# Side-chain preferences of a minibinder against a Pseudoalteromonas DUF1320 protein

The target is a DUF1320 domain-containing protein from *Pseudoalteromonas*, and the sequence used may represent one domain of it. The binding site is a largely helical surface, bordered by loops and the target's amino terminus. The binder has 90 residues and presents two helices to this surface.

Target sequence: MFVSTSHTINTIGMHLLVQFAQGRFNSDSYATEEDLTTALLQSPTTELQQQIYDWFSTAKTNVDALIFGYVAKFSLSMDDIEQSLLPGLAADLMRYELCTNDADEGISKRRDNAIKQLEKIDKGVIQLKSSTPKLSSKTIKTIKPASQFNWSGY

Starting binder sequence: DDDELEELEEQEQFMQRMGMKIMAEMFELLNRMLERLRKALKGKNPKRAKRLLREIRRFLARMREFRARYHRHLRDVERRIAEARRRRRG

The predicted pose of the binder on its target:
Amino acid sequence: MFVSTSHTINTIGMHLLVQFAQGRFNSDSYATEEDLTTALLQSPTTELQQQIYDWFSTAKTNVDALIFGYVAKFSLSMDDIEQSLLPGLAADLMRYELCTNDADEGISKRRDNAIKQLEKIDKGVIQLKSSTPKLSSKTIKTIKPASQFNWSGY
Amino acid sequence: DDDELEELEEQEQFMQRMGMKIMAEMFELLNRMLERLRKALKGKNPKRAKRLLREIRRFLARMREFRARYHRHLRDVERRIAEARRRRRG
């Protein structure tokens, strides 16, 4: 969807994610980097790992639902999404959603900026799709020669 | 015209696919939360059950808000499709 698990881990950092996970699951053991790696990048095999997976998946689903509300009106491919600013905004929103305590000023500011960018996308101020226009029967009057998709005069 | 209608129909398909995927993921997460609540009740752990119930209530509210927003977007695109089809007839 909009949130990528591997991108989120790479952007936030595994050490910070381990810190966010601590004290959350009523476990006699604290979460380890191995627990997060297994739960998030492989398949959970313990109760703690399943709780880590569900915690992360809940955040991911909430962020996907939030972003969907701003961009649902666009027809986006997975390539459109990956090449846009949306993965970066999703990571900022995930950082805020996963935070254990009151988000610090930096985390809160990144969330606020992400929301502002989503509002600009919704209003058409920021474009998500390629600037290459779609060919239609009514737009062929200025086709460039050869295999180029530029429509300027000839 | 035909390009506008085709784009609107693509938007509707995107909304349906993405919205249904999010709803399915939310339902699966809700089921796991309910399973944890059942275990807390069977184990007679009222503090844990109370926390889980609050989490479930909050998640249900988020699901309702998403469902409402999804249906609003779907109705809007369907209205635009109907208008585009009417313009093609005129």

All structures are computed, as is every judgement of whether a substitution strengthens, weakens or preserves binding; nothing is measured. Each trial makes one substitution in the running best, which is initially the starting design.

## Nonpolar side chains along the target's central helix

In the first trial, the binder carrying L29Q is predicted to fall far short of the running best in binding the target. Leu29, on the binder's first helix, packs against target Asp54, Ser57 and Thr58. Glutamine still touches Thr58 and forms hydrogen bonds to it and to the backbone of Asp54. However, the pose shifts, binder Arg32 and Arg36 stop packing on Asp54, and Arg36 loses its salt bridge there. The new hydrogen bonds apparently cannot repay these losses, so a polar patch of target does not necessarily call for a polar partner.

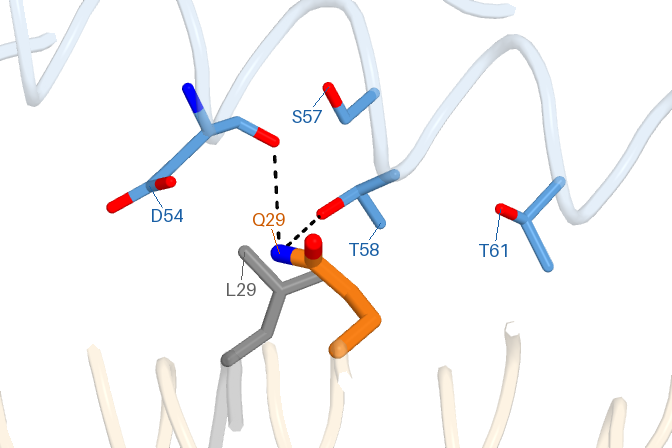
L29Q beside target Asp54, Ser57, Thr58 and Thr61, with the old side chain in gray, the new one in orange and target residues in blue. Throughout, dashed lines are the polar contacts of just the one model drawn; the description keeps to bonds found in a majority of the models.

If the binder is given F66Q, it is predicted to bind the target far worse. Phe66, on the second helix, lies against target Ala65 and Phe68, a nonpolar surface well suited to an aromatic ring. With glutamine, no reliable pose emerges, which suggests that this packing helps to seat the whole binder.

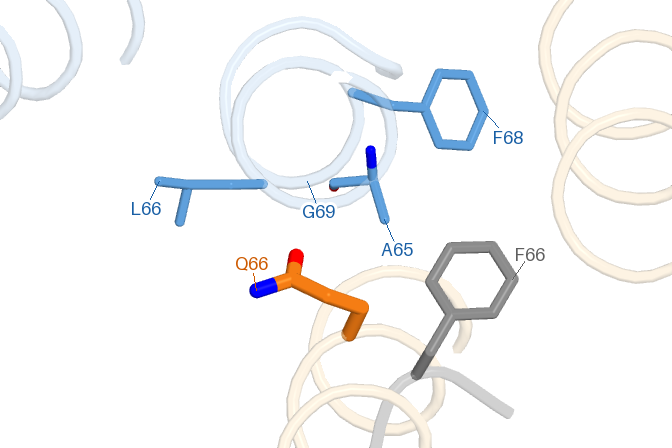
F66Q with target Ala65, Leu66, Phe68 and Gly69.

The computed annotation for F59N is affinity-reducing. Phe59, also on the second helix, packs on target Thr58, whereas the smaller, polar asparagine keeps no consistent contact. On the first helix, Leu29 gains target Thr61, but Phe14, Ile22 and Met26 lose target Leu76, Asp64 and Thr61, respectively. The ring may therefore both cover the threonine and support the neighbouring helix.

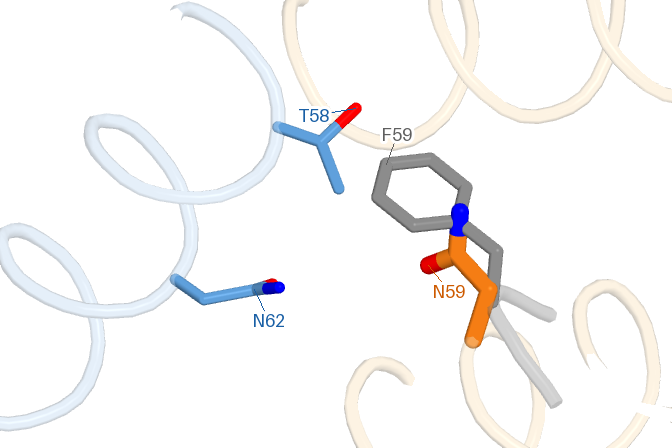
F59N with target Thr58 and Asn62.

With Y70Q, the binder is expected to bind much less tightly. Tyr70 on the second helix packs against target Phe68, and so does the glutamine that replaces it. Elsewhere, binder Leu29 gains target Thr61 and binder Ile22 loses target Asp64. These modest changes hardly explain so large an effect, although a flexible amide is plausibly a poorer partner for Phe68 than a broad ring.

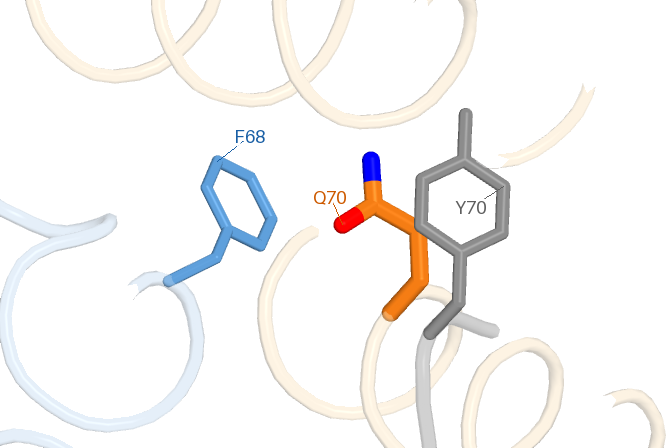
Y70Q with target Phe68.

If F66I goes ahead, the running best is predicted to remain by far the better binder. Isoleucine preserves the hydrophobic character of the phenylalanine that covers target Ala65 and Phe68, yet the complex again has no dependable pose. Taken with F66Q, this implies that the position needs the reach or flat shape of the ring, and that hydrophobicity alone is insufficient.

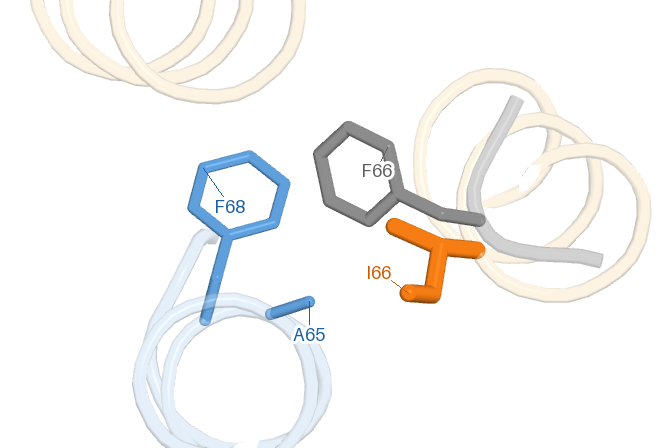
F66I, with the variant laid onto the earlier design's pose, beside target Ala65 and Phe68.

## The first helix and the surface around target Phe68 and Lys73

The binder carrying E10D is predicted to roughly match the running best in binding the target. Glu10, early in the first helix, forms a salt bridge with Lys134 in a target loop. Aspartate keeps the charge but is shorter by one methylene group, and it makes no persistent contact. The bridge thus seems dispensable, as ion pairs exposed to water often are. The substitution is not retained.

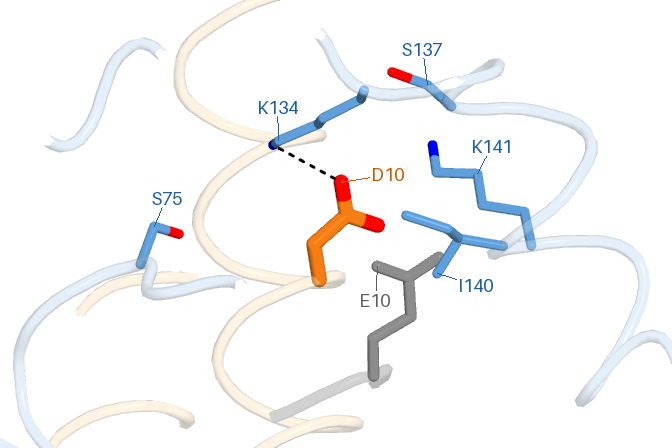
E10D with target Lys134 and the nearby Ser75, Ser137, Ile140 and Lys141.

Given I22V, the binder is expected to bind the target far worse. Ile22 on the first helix fits among target Met1, Asp64, Ala65 and Phe68. Valine has the same branching and only one carbon fewer, but the variant cannot be placed on the target with confidence. The likely explanation is a close nonpolar fit that requires the full length of isoleucine.

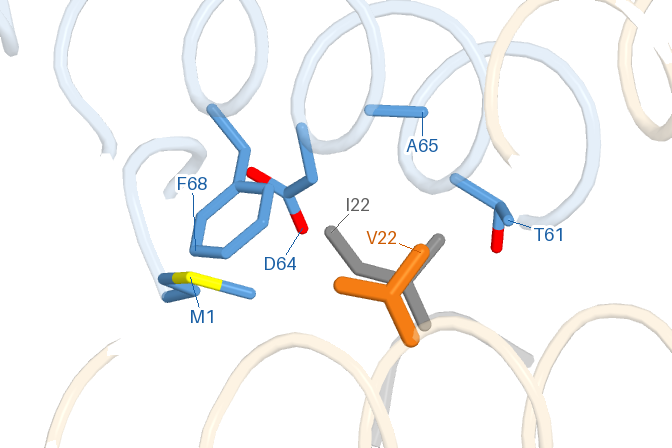
I22V among target Met1, Thr61, Asp64, Ala65 and Phe68.

Q11E is annotated as affinity-reducing in the prediction. Binder Gln11 packs on target Lys73 and forms a hydrogen bond to its backbone. Glutamate keeps the packing, loses the hydrogen bond and forms no salt bridge with the lysine. Further along the first helix, Leu29 gains target Thr61 and Arg32 stops packing on target Asp54. A glutamine amide can donate a hydrogen bond to a backbone carbonyl while a carboxylate cannot, which may account for the result.

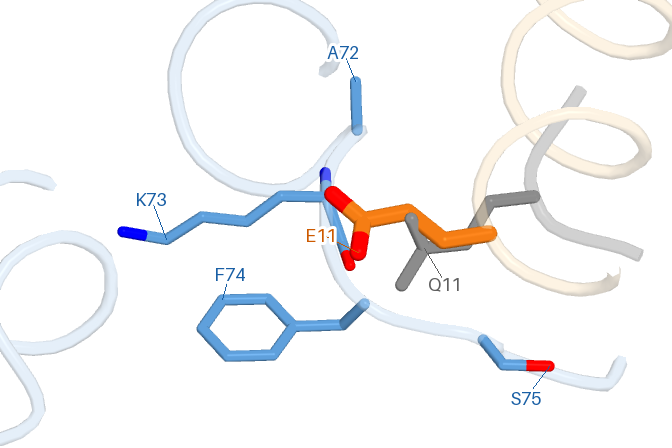
Q11E with target Ala72, Lys73, Phe74 and Ser75.

With F14S, the binder is expected to bind more tightly. Phe14, a turn further along the first helix, packs on target Ala72, Ser75 and Leu76, whereas serine only grazes Phe74, Ser75 and Leu76. Binder Leu29 gains target Thr61, but it also does so in several variants predicted to bind worse, so the contacts do not explain the improvement. One possibility is that the bulky ring hinders the helix from settling against this loop. The F14S design becomes the running best.

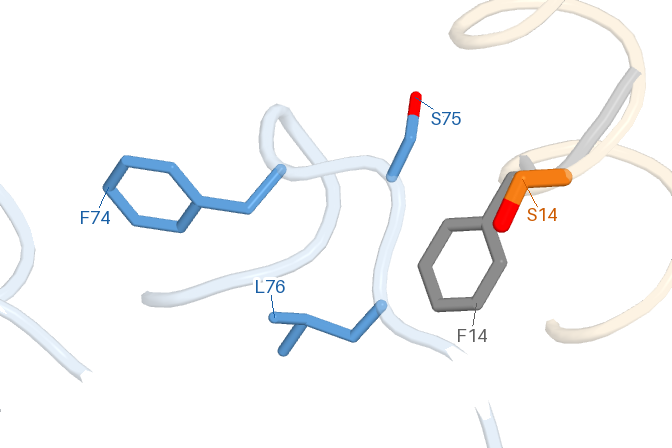
F14S, with the old binder laid onto the new pose, beside target Phe74, Ser75 and Leu76.

## The two ends of the second helix

If R48Y goes ahead, the running best is predicted to be outperformed. Arg48, near the start of the binder's second helix, packs on target Asn26 and forms a salt bridge with target Glu47. Tyrosine gives up the bridge, keeps the packing and forms a hydrogen bond to target Gln51. Asn45, in the binder's connecting loop, also gains a hydrogen bond to Asn26. A rigid ring tipped with a hydroxyl may organise this polar corner better than a flexible, charged chain. The running best now carries F14S+R48Y.

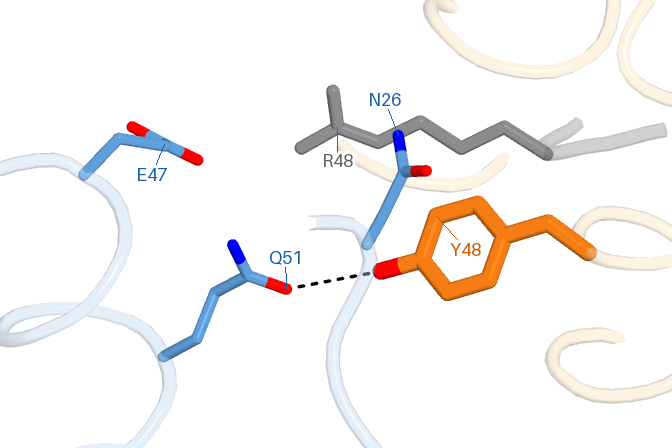
R48Y with target Asn26, Glu47 and Gln51.

The binder carrying H73N is predicted to perform about as well as the running best. In that design, His73, late in the second helix, forms a hydrogen bond to the backbone of target Gly69, and asparagine preserves it. The pose shifts: binder Arg51 and Arg69 gain packing on target Arg24 and Tyr70, while binder Lys21 and Ile22 lose target Met1 and Asp64. Binder Glu25 also moves away from the like charge of Asp64. These changes may offset one another, and the substitution is not carried forward.

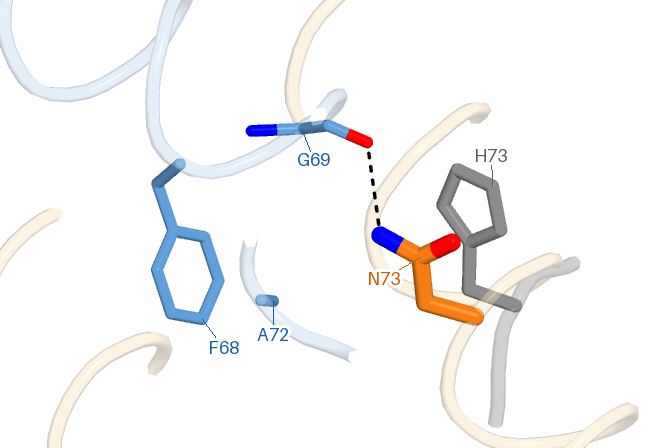
H73N with target Phe68, Gly69 and Ala72.

If the binder is given R69F, it is predicted to bind worse. In the running best, Arg69 on the second helix only brushes target Leu66. Phenylalanine packs on target Phe68 and Gly69, but on the first helix Met15 and Met33 lose target Lys73 and Thr58. The added ring appears to gain local contact at the expense of fit elsewhere.

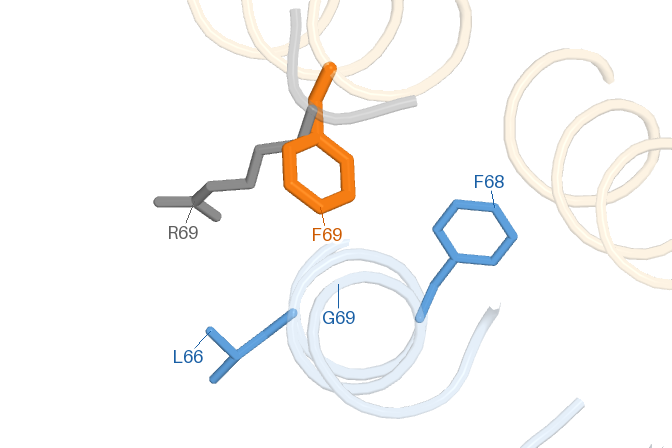
R69F with target Leu66, Phe68 and Gly69.

## Contacts at target Met1 and the Arg24 loop

The predicted annotation for M18I is affinity-reducing. Met18, on the binder's first helix, packs on target Met1 and Phe68. Isoleucine reaches the same partners, but the pose shifts. Methionine is unbranched and flexible, and it may adapt to this space in a way that a stiffer, branched side chain cannot.

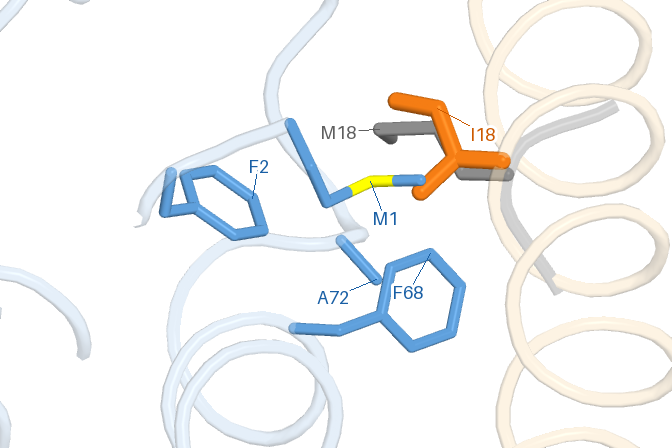
M18I with target Met1, Phe2, Phe68 and Ala72.

With I22K, the binder is expected to bind far less tightly. Lysine forms a salt bridge with target Asp64 but gives up the packing of isoleucine on Met1, Asp64, Ala65 and Phe68. The pose shifts, and binder Met15 and Lys21 lose target Lys73 and Met1. Binder Glu25 leaves the vicinity of Asp64, yet neither this relief nor the bridge compensates. As with I22V, the inference is that the position depends on a well-fitted nonpolar side chain.

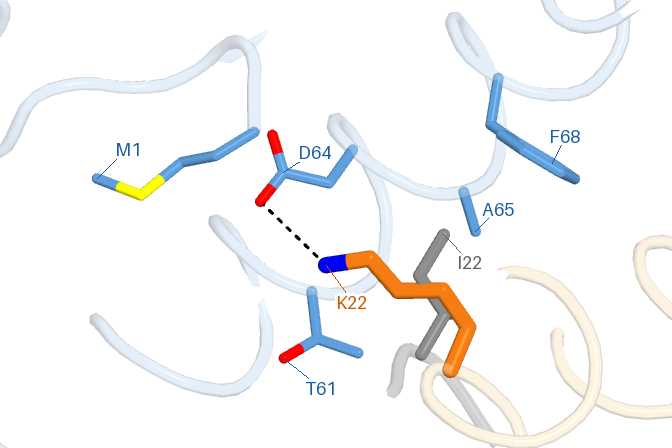
I22K among target Met1, Thr61, Asp64, Ala65 and Phe68.

If M18Y goes ahead, the running best is expected to stay the better binder. Tyrosine retains the packing of methionine on target Met1 and Phe68 and adds a hydrogen bond to the backbone of target Leu76, while binder Arg51 gains packing on target Arg24. The contacts alone do not account for the decline. Since isoleucine also fares worse, the slender, flexible shape of methionine may be what matters.

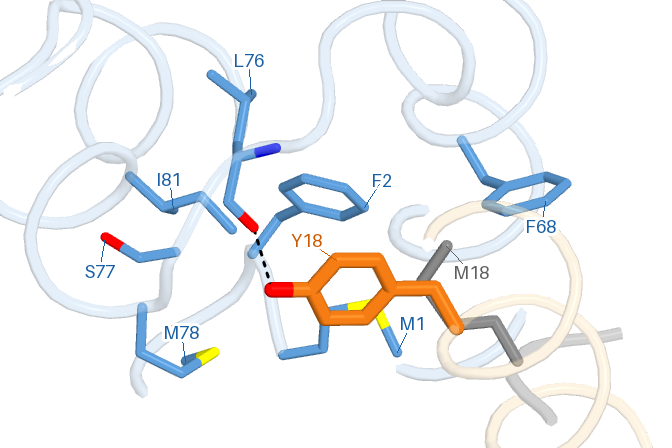
M18Y with target Met1, Phe2, Phe68 and Leu76.

The binder carrying R51H is predicted to be about level with the running best. Arg51, early in the second helix, forms a hydrogen bond to the backbone of target Arg24, whereas the shorter histidine scarcely reaches that residue. This peripheral bond seems to contribute little, and the running best is unchanged.

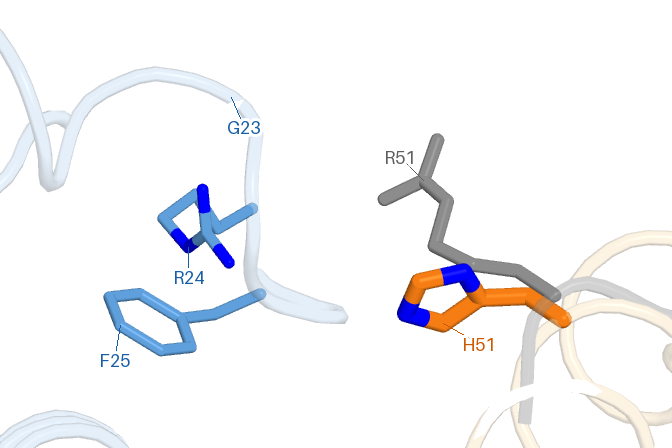
R51H with target Gly23, Arg24 and Phe25.

## What the target wants from a binder

The best design overall carries F14S+R48Y. It is predicted to bind far better than the starting design, and its interface is modelled with confidence.

Final binder sequence: DDDELEELEEQEQSMQRMGMKIMAEMFELLNRMLERLRKALKGKNPKYAKRLLREIRRFLARMREFRARYHRHLRDVERRIAEARRRRRG

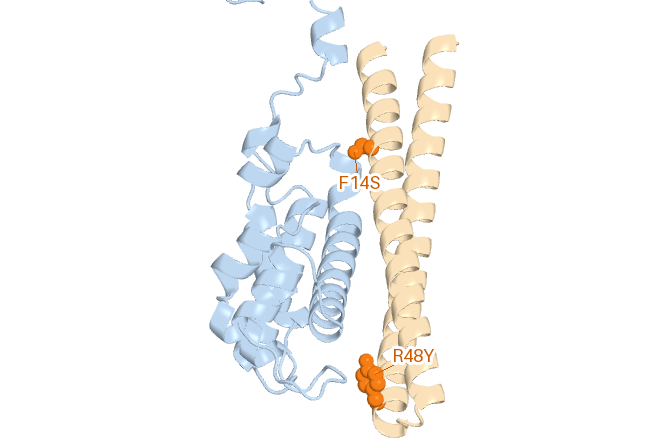
The whole final complex, with the target in pale blue, the binder in pale orange and the side chains that differ from the start as orange spheres.

The predictions favor a closely fitted nonpolar core around target Met1, Ala65 and Phe68, supplied by isoleucine at binder position 22, flexible methionine at 18 and aromatic rings at 66 and 70. Along the same target helix, they favor binder Leu29 and Phe59 against the stretch from Ser57 to Asn62. Binder Arg32 and Arg36 form salt bridges with target Asp54 in the final model, although neither is tested directly.

At the margins, the predictions favor glutamine at binder position 11 for the backbone of target Lys73, a small serine in place of phenylalanine at 14, and tyrosine at 48 against target Asn26 and Gln51. Positions 10, 51 and 73 tolerate the replacements tried. The changes to avoid are polar or charged residues in the core, even when they add a hydrogen bond or salt bridge, reshaped side chains at 18, 22 and 66, a carboxylate at 11 and phenylalanine at 69.